A binder for this site had to accommodate two kinds of chemistry side by side: acidic groups, which are costly to strip of water without a polar partner, and aromatic rings, which generally suit nonpolar company. The site belonged to a UBP-type zinc finger domain-containing protein from the Terrabacteria group. All structures and effects on binding were computed with a model, and none was measured.

Target sequence: MPELLEVSEEQARAAYEKGCEECIKIGGQWVHLRMCLVCGKIGCCDSSPMTHATKHFQETSHAFERSLEPGETWKWNYETEEFLE

Starting minibinder, 89 residues: SLRDRLVVRRLKRIVIDQLEGKGLSDKELKARAREIAKEEKKEPEIEQAVRRGAFRMNEFEREFRKMAKGFSPEQAKIIVNRVMGALIK

Co-folded model of the target and the binder:
Amino acid sequence: MPELLEVSEEQARAAYEKGCEECIKIGGQWVHLRMCLVCGKIGCCDSSPMTHATKHFQETSHAFERSLEPGETWKWNYETEEFLE
Amino acid sequence: SLRDRLVVRRLKRIVIDQLEGKGLSDKELKARAREIAKEEKKEPEIEQAVRRGAFRMNEFEREFRKMAKGFSPEQAKIIVNRVMGALIK
């Protein structure tokens, strides 16, 4: 497994308040937020109009993300298509 | 709440469709979820959750646990990853 960022709940809460970086650039909206565990980029989920988290994987091959939604800590592996705790 | 139960029931329909061998792709699963969200707009109290596509892992997991009694462990893993990968990640 590649070395992944360790994200404290304080860091996750701060990231949640920042929002989807690419949506902000275009004045777009997101539904739920994800954080790339390889580089820390904050993107929007697949239920969002722009699906920036999936696009980030497609562009960078960074395969691991976590949910930033309050009360969620699950991760997603884009390569294996599996959820991780 | 009634809204939470209705959203979870719609995810259950997608899971059942997948189990019945309909062979839906991720794109088709997304399209199916959008159709369900459009149908739910007739009920104003549910509109925001369904319109936004706000499917949460906690809600799906609760409904899936009720359904898992009839699934093999292998089928359950495949379905969870397919639905979550297409709709929630």
């Amino acid at each position: 497994m590649p070395e992944l960022l360790e994200v404290s709940e304080e860091q996750a809460r701060a990231a949640y308040e920042k929002g989807c970086e690419e949506c902000i650039k275009i004045g777009g909206q997101w539904v739920h937020l994800r954080m790339c565990l390889v580089c820390g980029k904050i993107g929007c989920c697949d239920s969002s109009p722009m699906t920036h988290a999936t696009k980030h994987f497609q562009e960078t091959s960074h395969a691991f993300e976590r949910s930033l939604e309050p009360g969620e800590t699950w991760k997603w592996n884009y390569e294996t298509e599996e959820f991780l705790e | 709440s009634l809204r939470d139960r209705l959203v979870v029931r719609r995810l259950k329909r997608i899971v059942i469709d997948q189990l019945e061998g309909k062979g839906l792709s991720d794109k088709e699963l997304k399209a199916r979820a959008r159709e369900i969200a459009k149908e739910e707009k007739k009920e104003p109290e549910i509109e925001q959750a369904v319109r936004r596509g706000a499917f949460r892992m906690n809600e799906f997991e609760r409904e899936f646990r009720k359904m898992a009694k009839g699934f093999s462990p292998e089928q359950a893993k495949i379905i969870v990853n397919r639905v979550m990968g297409a709709l929630i990640k």

The starting binder engaged mainly through helix 5. Its K77 and N81 met target E82, M84 rested on target F83, and I88 lay against target W74. The terminal K89 and helix 2 residue K30 formed salt bridges with target D46. Each step made replacements in the parent sequence, the best binder up to that point, and was compared with it.

Step 1 combined D26E, G85A and L87I and ranked worse. In helix 2, D26 had sat near target E81, and glutamate preserved that like charge. In helix 5, G85 had grazed target W76 and F83, and L87 target S47. The variant could not be placed reliably, leaving the cause unresolved.

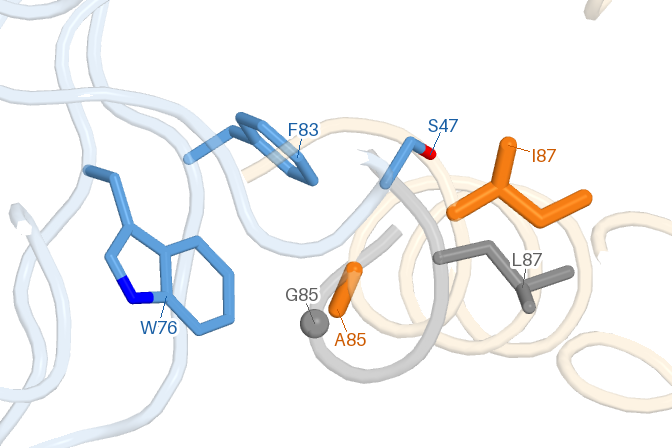
G85A and L87I near target S47, W76 and F83, with old side chains gray, new ones orange and target residues blue. Each close-up shows one of several predicted models, with close polar atoms joined by dashes; the description keeps to bonds found in a majority of the models.

With K77N and K89Q in step 2, predicted affinity fell sharply. K77 had paired with target E82, while K89 had paired with target D46 and lain against target W76 and Y78. Neutral amides cannot form salt bridges, a plausible reason for the loss, although no dependable pose showed their contacts.

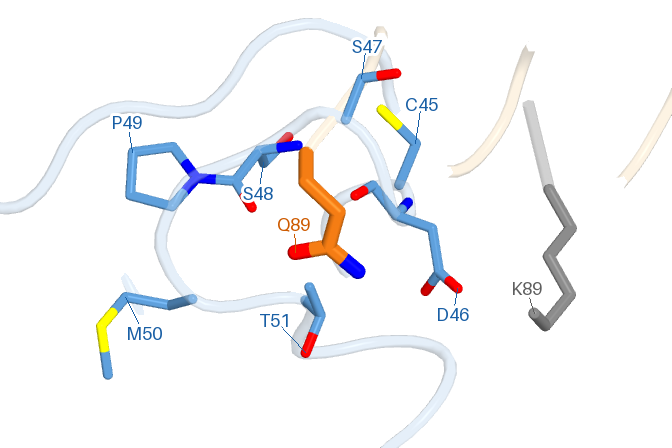
K89Q, overlaid on the parent pose, near target D46, S47 and P49.

Step 3, R52L with K89R, was predicted to weaken binding. R52 in helix 3 had no stable target contact. Arginine kept the charge at binder position 89, so its broader tip may have fitted poorly beside target D46, but the pose was uncertain and R52L could also have contributed.

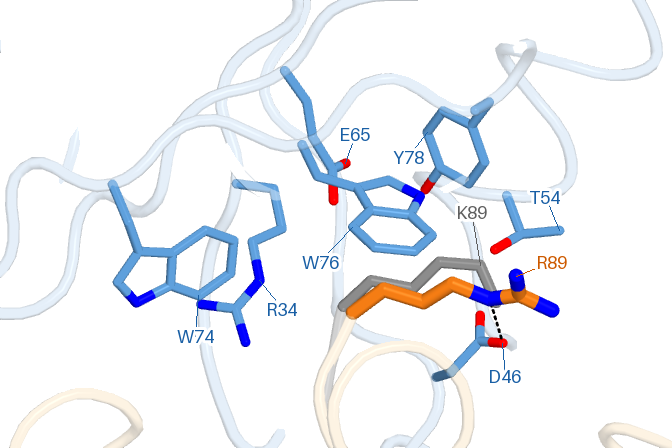
K89R among target R34, D46, W76 and Y78.

G53N, M57N and K89F ranked far worse in step 4. Neither the binder's loop residue G53 nor M57 in helix 4 had engaged the target steadily. Phenylalanine could in principle meet the aromatic rings around K89, but it offered no charge to target D46, and no clear binding arrangement emerged.

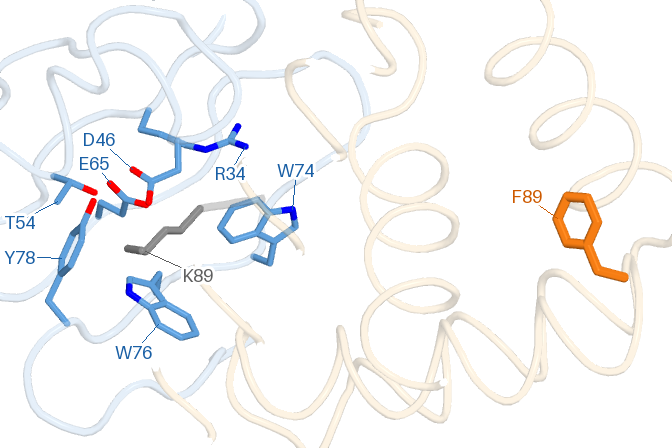
K89F, overlaid on the parent pose, with target D46, W76 and Y78.

In step 5, L87H and K89Q greatly lowered predicted affinity. L87 had only brushed target S47, whereas glutamine again removed the terminal side chain's charge. The placement was unreliable, but the resemblance to step 2 pointed toward the shared lysine replacement.

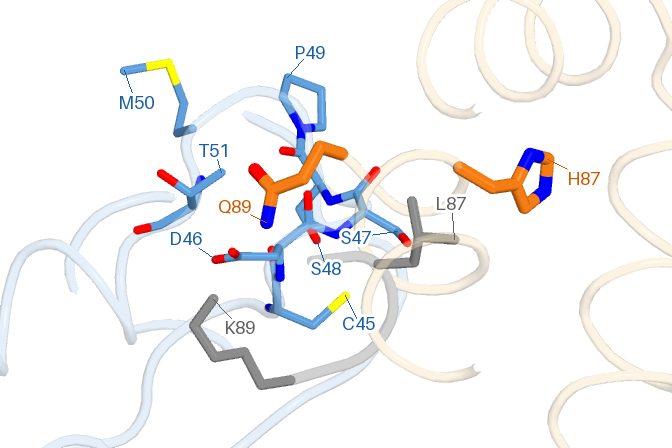
K89Q and L87H, superimposed on the parent pose, beside target D46 and S47.

Step 6 introduced G85I and K89H and ranked worse. Isoleucine added a branched side chain where glycine had approached target W76 and F83, possibly crowding them. Histidine, shorter than lysine and usually uncharged, was probably a poorer partner for target D46. The new contacts could not be established.

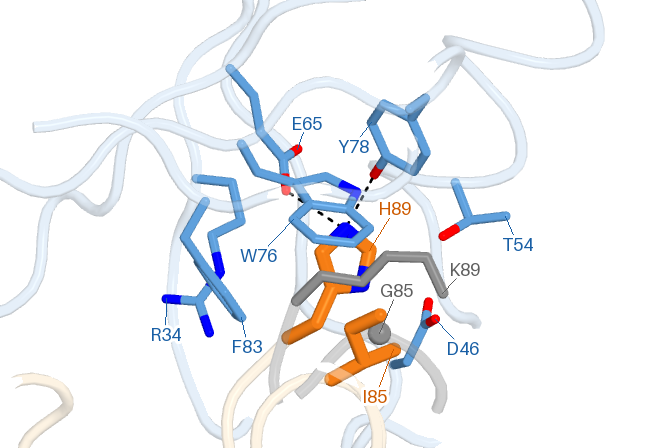
K89H and G85I with target D46, W76, Y78 and F83.

L87K and K89I, in step 7, were predicted to weaken binding substantially. The variant carried a lysine at the position that had skimmed target S47 and a hydrocarbon at the one that had paired with target D46. It had no well-defined pose, and the outcome suggested that a nearby positive charge could not stand in for K89.

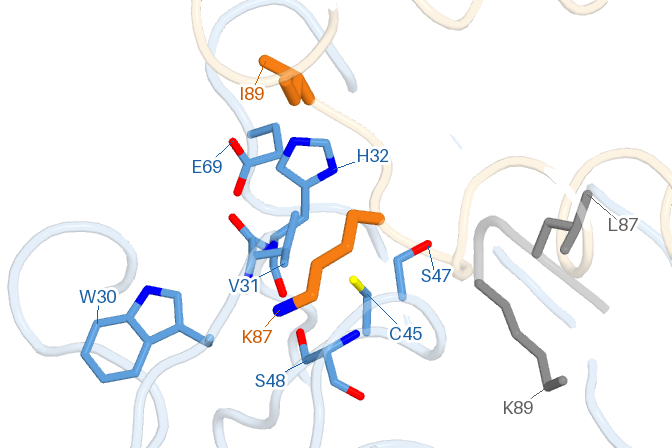
K89I and L87K, overlaid on the parent pose, near target H32, C45 and S47.

Step 8 made the replacements V50I, E61M and M84L and ranked far better. In helix 3, V50 had lacked a steady contact, while the larger I50 just reached target H32 and S47. Binder position 61, in helix 4, remained without a stable partner. L84 rested on target F83 as methionine had, offering the ring a branched, less flexible surface.

The pose also shifted, and binder R51 came to lie against target V31 and form a backbone hydrogen bond with target H32. Better nonpolar fit and this repositioning may both have helped, but no replacement was isolated. All three were carried forward in the new parent sequence.

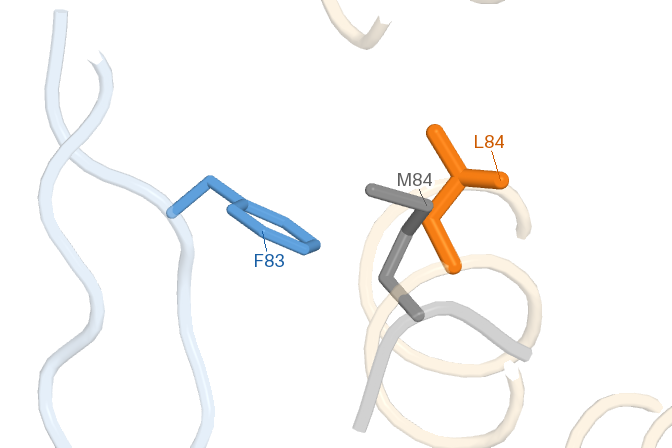
M84L beside target F83.

Predicted affinity fell steeply with G85V and I88K in step 9. I88 had covered target W74 and F83 and made a backbone hydrogen bond to target R34. Lysine would bring a charge to those rings and near that arginine, while valine would add bulk by target W76. Either could have been unfavorable, but no trustworthy pose was obtained.

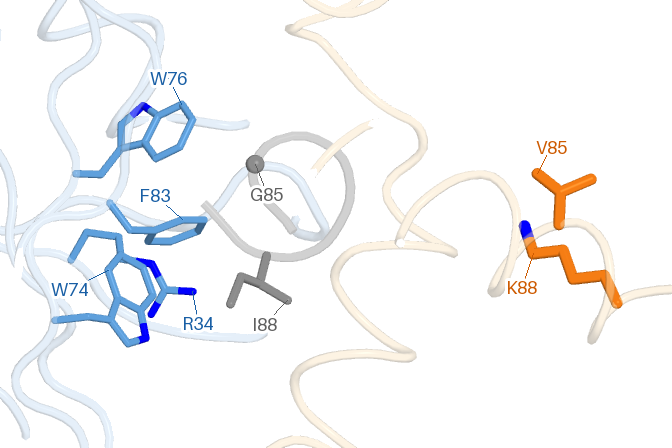
I88K and G85V, overlaid on the parent pose, with target R34, W74, W76 and F83.

Predicted affinity rose with I50M and R82A in step 10. The longer, flexible methionine settled against target S47, which isoleucine had only grazed. Alanine removed the salt bridge from helix 5 residue R82 to target E81, but binder K30 and R34, both in helix 2, now paired with that carboxylate.

Binder R51 gave up its contacts with target V31 and H32, and I88 left target W74. The closer fit at binder position 50 and the reorganized charge pairing may have outweighed these losses, though their shares were unknown. This variant became the parent sequence.

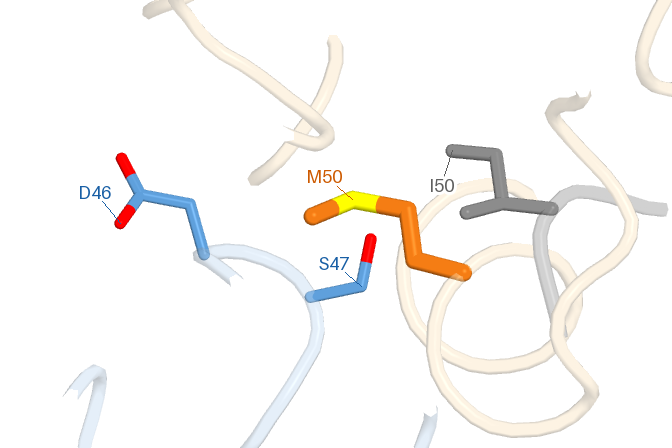
I50M next to target D46 and S47.

Step 11, R51F with N81F, ranked worse. F51 kept the contact that arginine had made with target P49. F81 leaned on target F83, but lost asparagine's contact with target E82 and its hydrogen bond to the F83 backbone, which a phenyl ring cannot supply. Binder K30 also switched from target E81 to E82, and I88 came off target F83. The new aromatic contact apparently did not compensate.

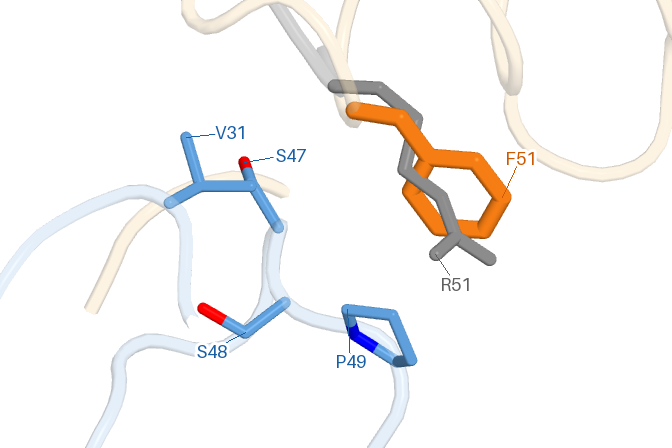
R51F near target V31, S47 and P49.

R51H, M57R and K89G produced a large drop in predicted affinity in step 12. H51 left target P49 and only brushed target V31 and S47. In this parent sequence M57 lay against target W74 and F83, and arginine retained those contacts. G89 kept its main-chain hydrogen bond with target D46 but lost the salt bridge and the packing against target D46, W76 and Y78. Binder N81 also lost its contacts. Backbone bonding alone seemed insufficient at the terminus, although the other replacements may have added to the cost.

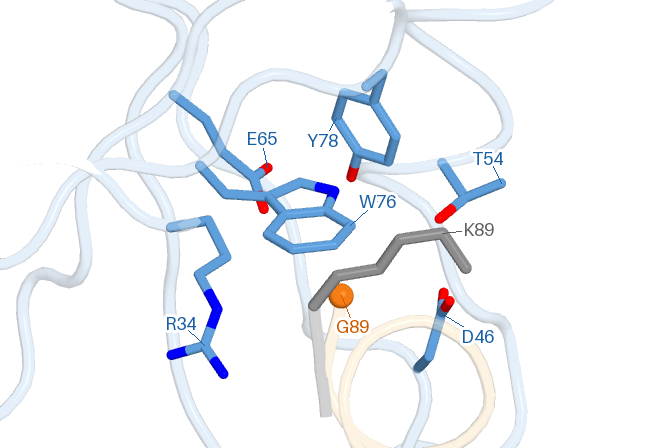
K89G with target D46, W76 and Y78.

Step 13 paired K30M with R51E and ranked far worse. Methionine surrendered the salt bridge to target E81 and made only glancing contact with target E72. E51 had no lasting contact where arginine had met target P49. Removing positive charges while adding a negative one probably suited this acidic surface poorly.

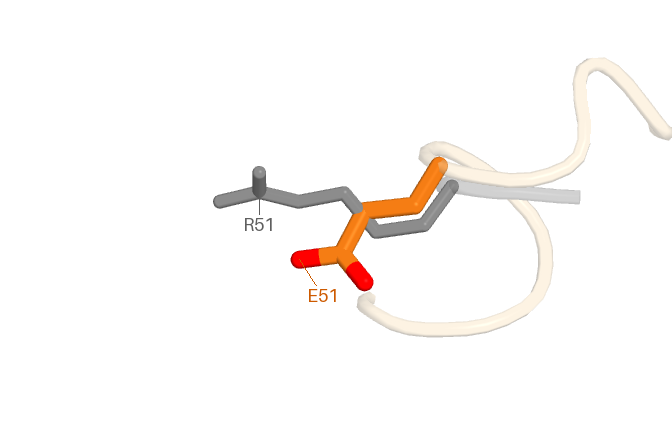
R51E, with the parent binder overlaid on the new pose and no target residue close enough to draw.

In step 14, M50F, L87M and I88M were predicted to weaken binding greatly. F50 spread from target S47 to H32 and C45, and M88 added target W74 to the contacts isoleucine had made. However, M87 lost the backbone hydrogen bonding between L87 and target S47. Despite further gains at binder K41 and R51, packing was lost between R51 and target P49, R56 and target H32, and K89 and target D46. The added contacts may have displaced more useful ones.

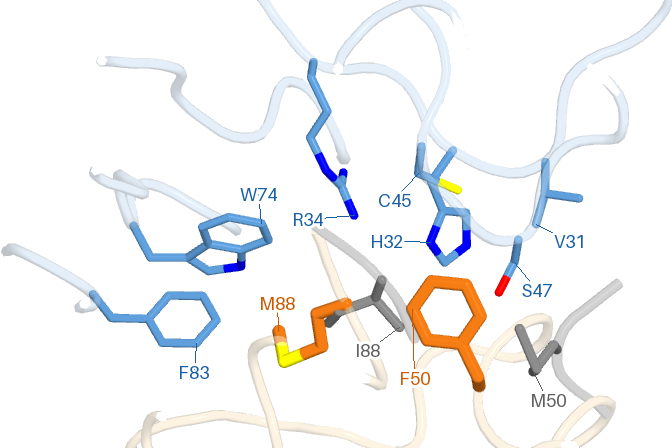
I88M and M50F with target H32, C45, S47, W74 and F83.

M50F and A86I ranked worse in step 15. Here F50 only skimmed target H32, giving up methionine's contact with target S47, and I86 in helix 5 lost alanine's light touch on target D46. Other contacts rearranged, and binder R34 lost its salt bridge with target E81. Both F50 variants took R51 off target P49 and R56 off target H32, suggesting that the rigid ring altered how the binder sat.

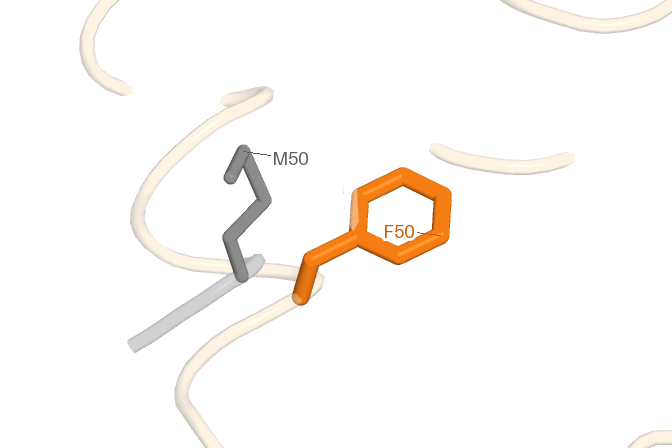
M50F, with the parent binder superimposed on the new pose and no target residue within drawing range.

Step 16 brought K30T and R56M, and predicted affinity fell sharply. K30 had paired with target E81, while the loop residue R56 had rested on target H32 and paired with target E72. Neither new side chain could keep a salt bridge, a likely explanation, although the variant's placement was too uncertain to confirm it.

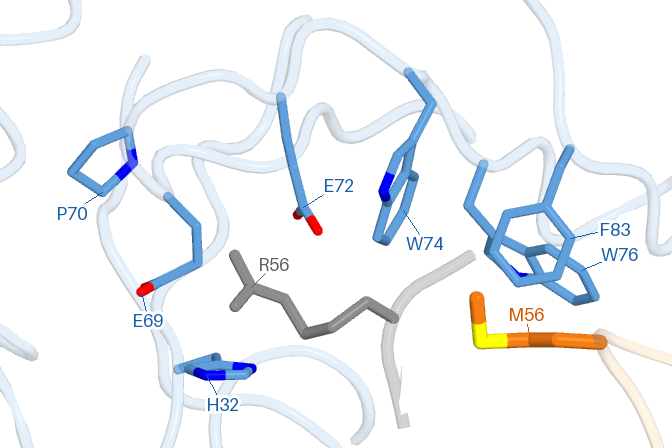
R56M, overlaid on the parent pose, near target H32, E72 and W74.

N81R and I88M, in step 17, were predicted to weaken binding. R81 lay against target F83 without asparagine's hydrogen bond to that backbone or its contact with target E82. M88 kept isoleucine's contacts and again reached target W74, while binder K30 moved from target E81 to E82. As in step 11, a larger residue seemed a poor substitute for the short amide.

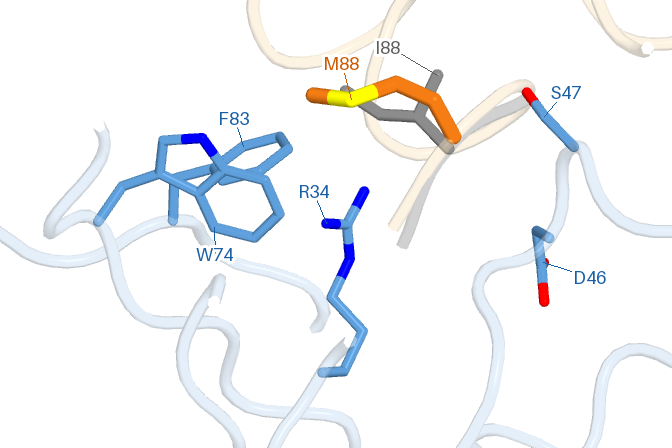
I88M among target R34, W74 and F83.

Step 18 combined K30R, R56N and N81Y and ranked worse. R30 hydrogen-bonded to the backbone of target E81 in place of lysine's salt bridge. N56 lost arginine's contact with target H32 and scarcely reached target E72. Y81 rested on target F83 without the backbone hydrogen bond, and binder I88 left that ring. Any of these changes could have contributed.

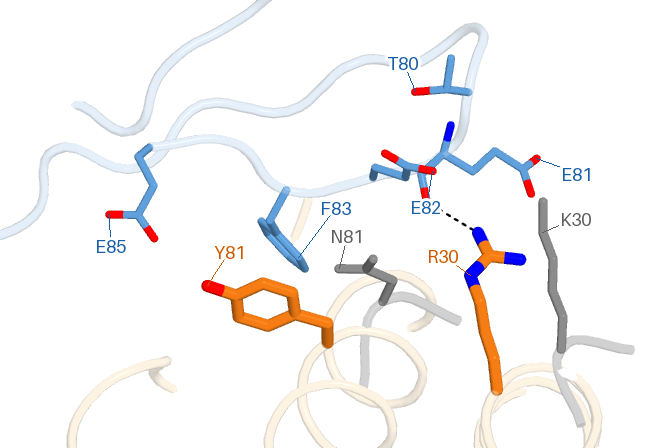
K30R and N81Y beside target E81, E82 and F83.

The best design was the step 10 variant, which differed from the start by V50M, E61M, R82A and M84L. It ranked far better than the starting binder, and its interface was predicted with confidence.

Final sequence: SLRDRLVVRRLKRIVIDQLEGKGLSDKELKARAREIAKEEKKEPEIEQAMRRGAFRMNEFMREFRKMAKGFSPEQAKIIVNAVLGALIK

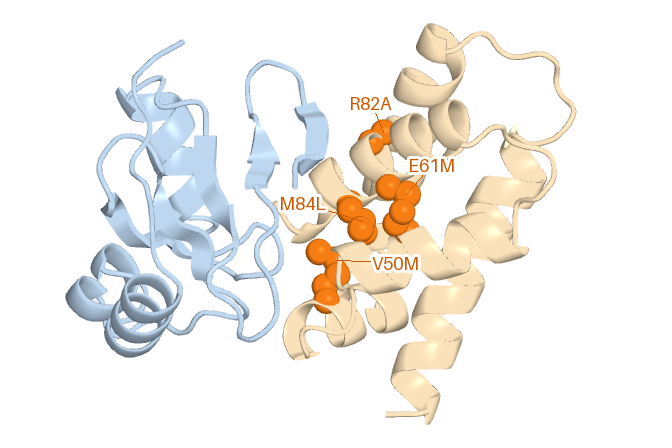
The final complex, with the target pale blue, the binder pale orange and side chains that differ from the start as orange spheres.

The predictions favored a binder that met the target's acids with long, positive side chains: K89 at target D46, K30 and R34 at target E81, and R56 at target E72. They favored nonpolar cover for the aromatic patch, with binder M57, L84 and I88 on target F83 and M57 also on target W74. A short amide at binder position 81 supplied the hydrogen bond to the target F83 backbone. Along the target's S47 to P49 loop, the preferred design used a flexible M50, the backbone of L87, and R51.

Because replacements always came in groups, each positional preference remained an inference. On that basis, the predictions argued against replacing binder K89, even with arginine, neutralizing K30 or R56, or reversing the charge of R51. They also disfavored a charge at binder position 88, a phenyl ring at 50, and added bulk at 81 or 85.